The target was the bacterial protein bS16, a component of the small ribosomal subunit. The binding site centred on the end of a helix and the loop after it, together with residues near the N-terminus.

Target sequence: MALRIRLQRHGSVHNPMYRVVVAESTASRDGKFVENLGLYNPRPRGKDVATQINLERADYWLGVGALPTDTVKSVLKKARASQAK

Starting design, a 93-residue minibinder: QNSANFSPEERRNMLEALAEYLRKGQYKKMRKLQRKLGSKDENADLIVVFGKFMLGKISKEEAKREVERIYKKNPKDKEVRERYEFIMDYVSQ

On binder helix 1, Arg12 formed a salt bridge with target Glu24, Glu16 and Ala19 lay against target Val64, and Arg23 met target Tyr60. On helix 3, Ile47, Phe50 and Met54 touched target Gly65, Leu62 and Asp59, respectively. On helix 5, Glu82, Arg83 and Phe86 gathered around target Leu67.

All structures and changes in binding described here were computed, and none was measured. Each mutant was made from, and compared with, the best design so far, called the incumbent. Substitutions always refer to the binder.

## Mutant 1: F50Y+D89N

Phe50 rested on target Leu62, while Asp89 only grazed target Lys73. The pair was predicted to be strongly deleterious. The model could not place the mutant reliably, so its contacts were unknown. A tyrosine hydroxyl may have been unwelcome beside the nonpolar leucine, but its effect could not be separated from the loss of charge at position 89.

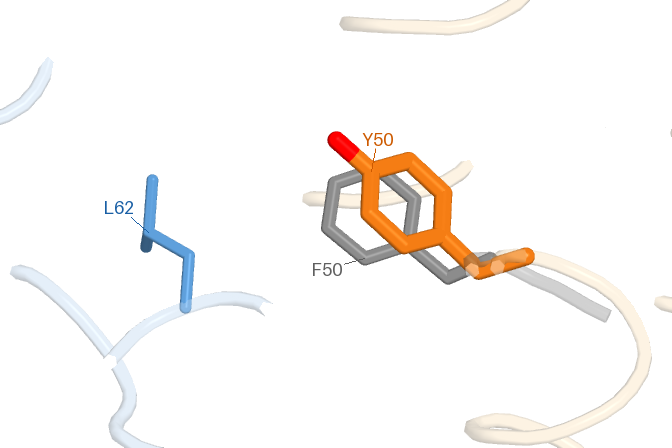
F50Y overlaid on the incumbent's pose beside target Leu62, with the old side chain gray, the new one orange and the target blue. Throughout, dashed lines are the polar contacts of just the one model drawn; the text goes by what most predictions agree on, which may be fewer bonds.

## Mutant 2: E82I+Y90M

Glu82 formed a salt bridge with target Arg4 and leaned on Leu67; Tyr90 lightly touched target Asp59 and Arg80. By the model, this mutant was far less likely to bind. No dependable complex emerged. Isoleucine cannot pair with arginine, so the missing salt bridge was one plausible cause.

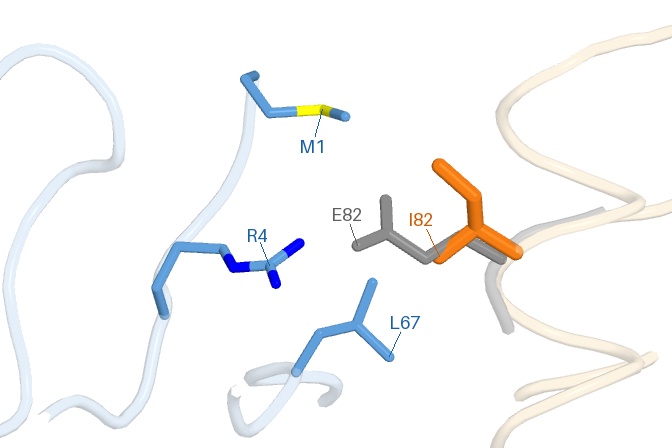
E82I superimposed on the incumbent's pose, with target Met1, Arg4 and Leu67.

## Mutant 3: R23I+F86H

Arg23 lay against target Tyr60 and hydrogen-bonded to its backbone. Phe86 covered target Leu62, Leu67, Pro68 and Lys73. The prediction was strongly deleterious, and the binding geometry was uncertain. Isoleucine has no side-chain hydrogen-bond donor, and histidine is rather polar for a leucine and proline patch, so either could have been responsible.

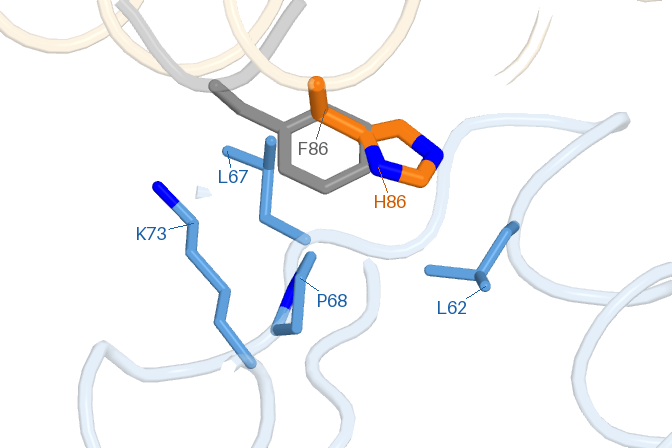
F86H among target Leu62, Leu67, Pro68 and Lys73.

## Mutant 4: R23V+E82Y

These substitutions replaced Arg23, bonded to the backbone of target Tyr60, and Glu82, paired with target Arg4. Binding became much less likely in the model, which found no convincing arrangement of the chains. Giving up polar links on separate helices probably cost more than valine and tyrosine could return through packing.

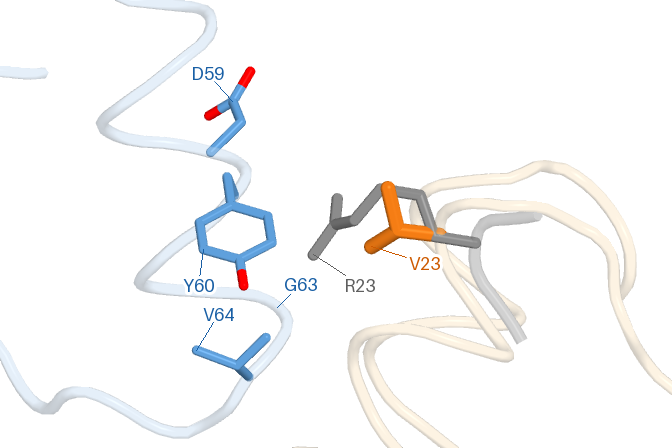
R23V laid onto the incumbent's pose near target Asp59, Tyr60, Gly63 and Val64.

## Mutant 5: M54H+R83M

Met54 contacted target Asp59. Arg83 lay across target Gly65 and Leu67 and hydrogen-bonded to the glycine backbone. Together the substitutions were predicted to be highly deleterious, leaving no trustworthy structure to inspect. Methionine keeps much of arginine's length but cannot donate that hydrogen bond, which may have mattered.

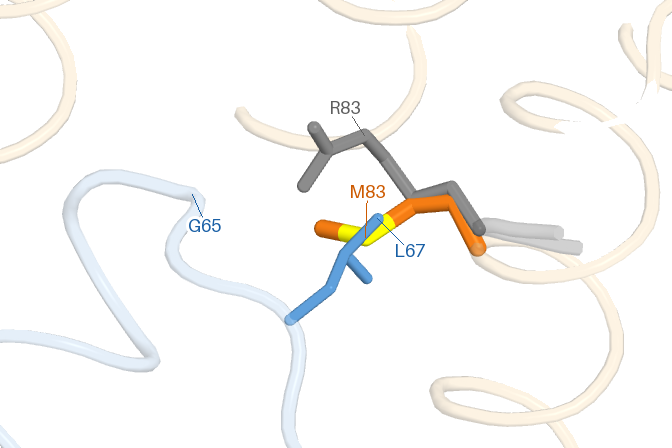
R83M overlaid on the incumbent's pose, with target Gly65 and Leu67.

## Mutant 6: F50M+F86I

Both phenylalanines touched target Leu62, and Phe86 also reached target Leu67, Pro68 and Lys73. The model judged the mutant far less likely to bind and could not settle its position. Since both replacements were nonpolar, hydrophobicity alone seemed insufficient. The shape of the ring at 50 may have counted, or the short, β-branched isoleucine may have fitted poorly at 86.

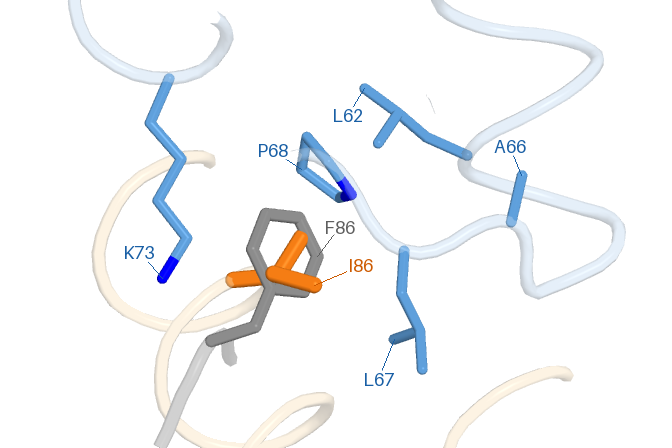
F86I beside target Leu62, Ala66, Leu67, Pro68 and Lys73.

## Mutant 7: E82K+R83K

Glu82 paired with target Arg4, and Arg83 held the backbone of target Gly65. Changing both to lysine was strongly deleterious in the prediction. Although the new contacts could not be determined, a positive charge at 82 would be expected to repel the target arginine. Lysine at 83 also lacked arginine's reach and flat guanidinium group.

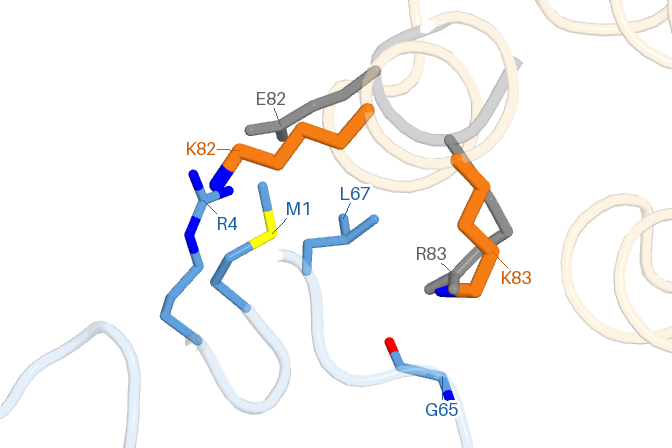
E82K+R83K superimposed on the incumbent's pose, with target Met1, Arg4, Gly65 and Leu67.

## Mutant 8: E82D+R83A

The same residues, which both flanked target Leu67, were now shortened. This mutant was much less likely to bind, by the model, and its placement was unreliable. Keeping a negative charge at 82 was therefore not enough in this pair. Aspartate may have fallen short of target Arg4, while alanine removed most of the side chain that met target Gly65.

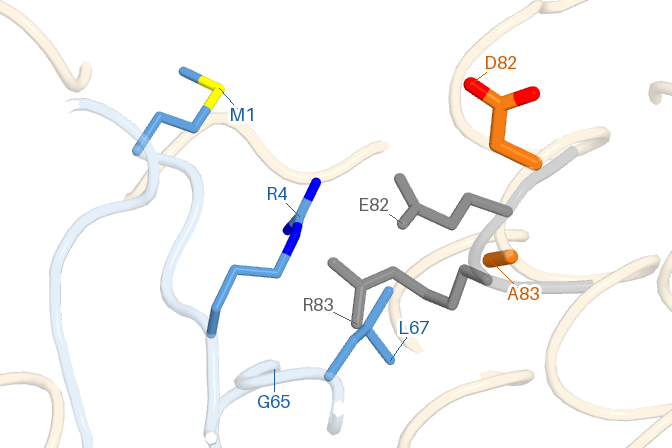
E82D+R83A near target Met1, Arg4, Gly65 and Leu67.

## Mutant 9: G51N+F86M

Gly51 made no consistent contact, whereas Phe86 sat on target Leu62, Leu67, Pro68 and Lys73. The pair was predicted to be strongly beneficial, and this mutant became the incumbent.

Asn51 lay against target Gly63 and hydrogen-bonded to its backbone. Met86 retained only target Leu62 and Pro68. Elsewhere, binder Tyr90 settled onto target Asp59 and Leu62, while Met54 drew away from that aspartate. Glycine leaves its backbone accessible to a small amide, so the new bond was an attractive explanation, although neither substitution was tested alone.

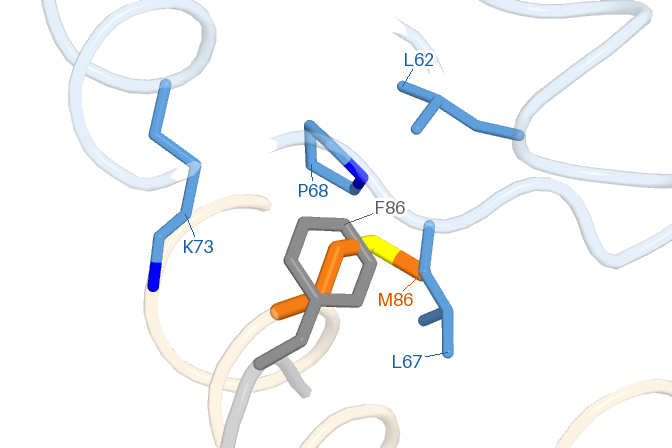
F86M with target Leu62, Leu67, Pro68 and Lys73.

## Mutant 10: M54F+R83T

In the incumbent, now carrying G51N+F86M, Met54 only brushed target Asp59 and Gly63, while Arg83 still engaged target Gly65 and Leu67. Modelled binding became far less likely, with no well-defined complex. Threonine was probably too short to reach the glycine backbone, and phenylalanine offered no polar partner for the aspartate.

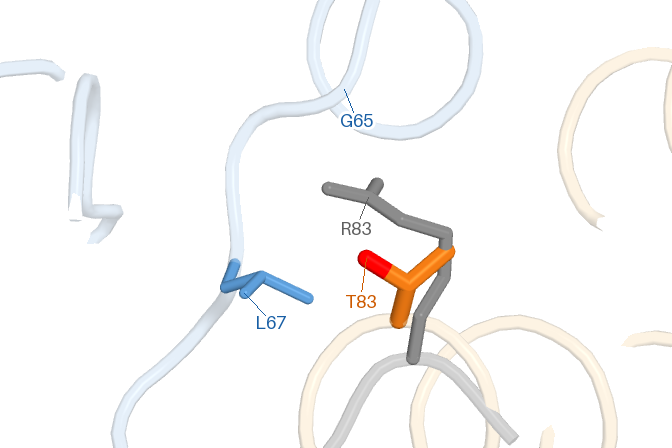
R83T laid onto the incumbent's pose beside target Gly65 and Leu67.

## Mutant 11: R83L+Y90L

Arg83 bonded to target Gly65. Tyr90 hydrogen-bonded to target Asp59 and rested against it, Leu62 and Arg80. The two leucines were predicted to be severely deleterious, and the model gave no firm orientation. Leucine can supply nonpolar contact but neither hydrogen bond, which may explain the result.

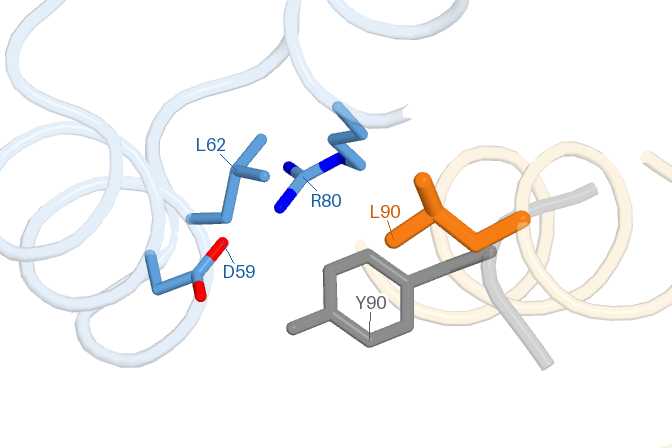
Y90L overlaid on the incumbent's pose, with target Asp59, Leu62 and Arg80.

## Mutant 12: E20M+R83T

Glu20 made a hydrogen bond with target Tyr60, as Arg83 did with the backbone of target Gly65. The mutant was far less likely to bind, by the model, and its contacts remained unresolved. R83T had now fared badly with two different partners, casting suspicion on the loss of arginine without isolating it.

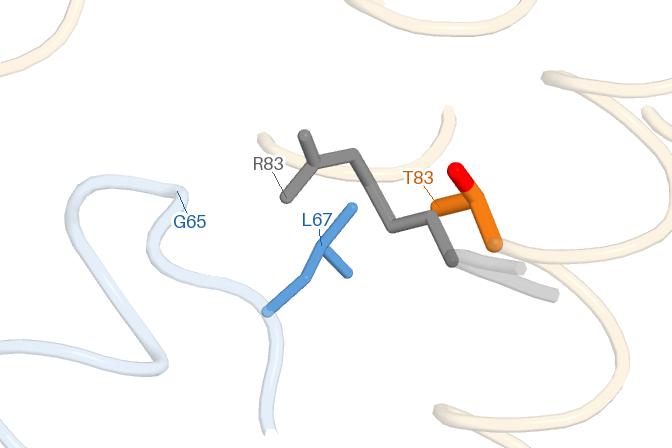
R83T superimposed on the incumbent's pose near target Gly65 and Leu67.

## Mutant 13: R83S+Y90D

Arg83 spanned target Gly65 and Leu67, and Tyr90 met target Asp59, Leu62 and Arg80. The predicted effect was strongly deleterious. With no credible complex, only general chemistry could suggest why: serine is much shorter than arginine, and an aspartate at 90 might repel target Asp59.

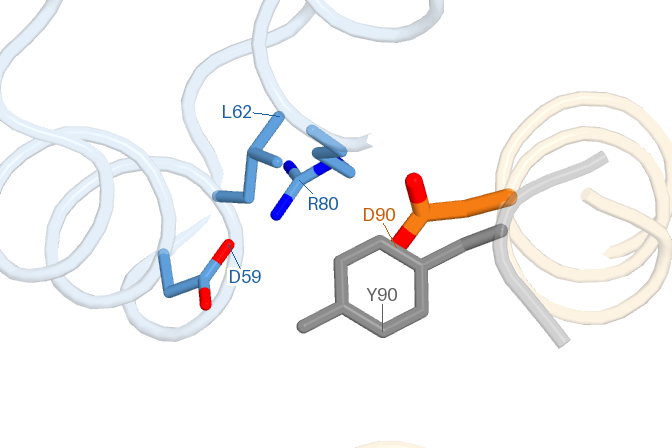
Y90D laid onto the incumbent's pose among target Asp59, Leu62 and Arg80.

## Mutant 14: F50Q+Q93W

Phe50 covered target Leu62 and Gly63, while the terminal Gln93 skimmed target Lys77 and Arg80. The model rated this mutant much less likely to bind.

Trp93 lay against target Lys73, Leu76 and Arg80, but Gln50 scarcely reached target Leu62. Binder Met86 also lost that leucine, and target Tyr60 lost its hydrogen bond with binder Glu20 and its packing with Arg23. New contact at the edge apparently could not make up for a loosened centre.

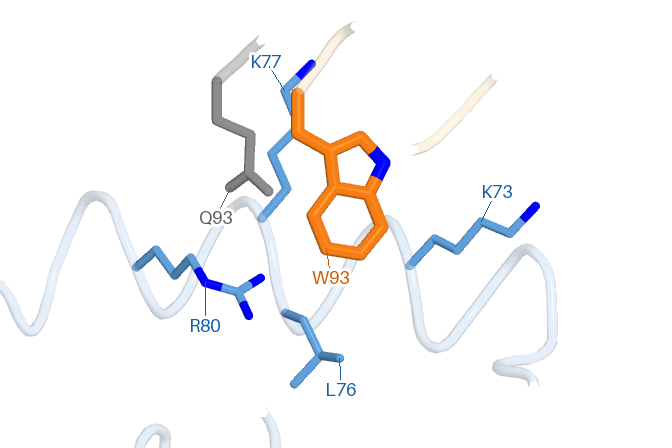
Q93W beside target Lys73, Leu76, Lys77 and Arg80.

## Mutant 15: E79F+M86Y

Glu79 made only glancing contact with target Leu67, and Met86 rested on target Leu62 and Pro68. The combination was predicted to be highly deleterious.

Phe79 now pressed against target Leu67, and Tyr86 added target Lys73 to the methionine's contacts, while binder Tyr90 lost target Leu62. These changes did not readily explain so large an effect. A poorly accommodated hydroxyl at 86 and the lost charge at 79 were both possibilities.

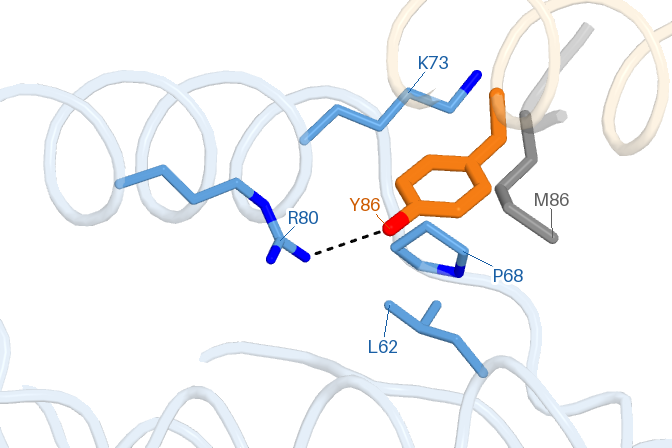
M86Y with target Leu62, Pro68, Lys73 and Arg80.

## Mutant 16: M54R+M86F

Met54 lay just within reach of target Asp59 and Gly63, and Met86 touched target Leu62 and Pro68. This mutant was more likely to bind, by the model, and replaced the incumbent.

Arg54 hydrogen-bonded to the backbone of target Asp59, and the restored Phe86 regained target Leu67. On helix 1, Arg11 bonded to the backbone of target Met1, and Arg12 and Glu16 met target Trp61. In exchange, binder Ala19 left target Val64, and target Tyr60 lost the Glu20 hydrogen bond and Arg23 packing. The benefit may have come from the new backbone bonds, fuller coverage of the nonpolar patch, or both.

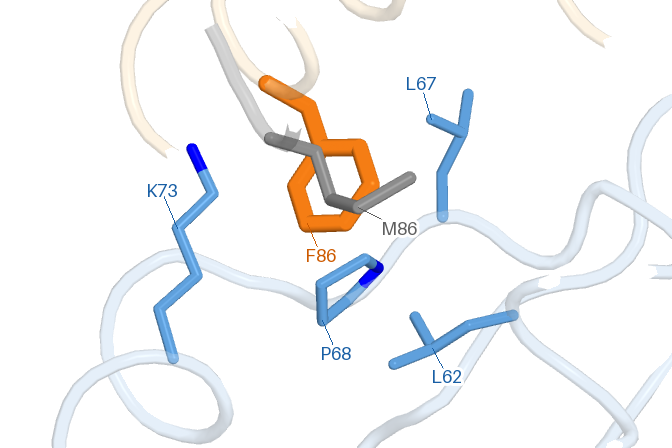
M86F among target Leu62, Leu67, Pro68 and Lys73.

## The resulting design

Mutant 16 was the best overall, with a confidently modelled interface, and was predicted to be far more likely to bind than the starting design. Because position 86 had returned to phenylalanine, the net change was only G51N+M54R.

Final sequence: QNSANFSPEERRNMLEALAEYLRKGQYKKMRKLQRKLGSKDENADLIVVFNKFRLGKISKEEAKREVERIYKKNPKDKEVRERYEFIMDYVSQ

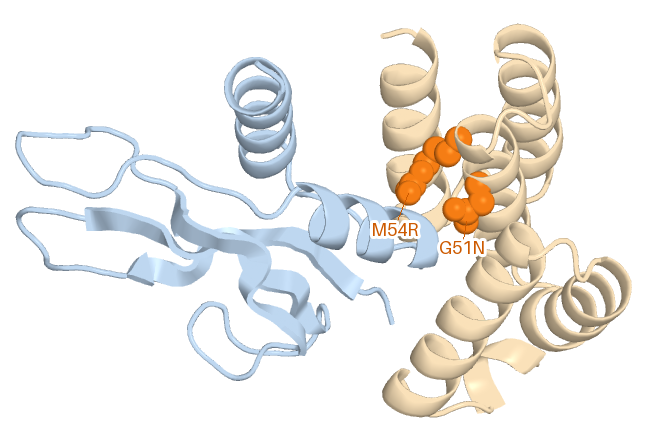
The final complex, with the target pale blue, the binder pale orange and the G51N+M54R side chains as orange spheres.

## What the target wanted

The predictions favored a nonpolar centre bordered by hydrogen bonds to the target's backbone. Binder Phe50 and Phe86 covered the patch formed by target Leu62, Leu67 and Pro68, with binder Ile47 alongside on target Gly65. Methionine was also compatible with position 86 when accompanied by Asn51.

Around this centre, the preferred side chains were hydrogen-bond donors of suitable length: Asn51 for target Gly63, Arg54 for target Asp59, Arg83 for target Gly65 and Arg11 for target Met1. Salt bridges joined binder Glu82 to target Arg4 and binder Arg12 to target Glu24, while binder Glu16 engaged target Tyr60, Trp61 and Val64.

The model disfavored every mutant that replaced Phe50, Glu82 or Arg83, even conservatively, and those with histidine, isoleucine or tyrosine at 86. Mutants lacking Arg23 or Tyr90 also fared poorly, although neither residue was among the main final contacts, and aromatic rings added at 79 or 93 brought no net benefit. Since substitutions always came in pairs, these preferences were firmer for the combinations than for any single position.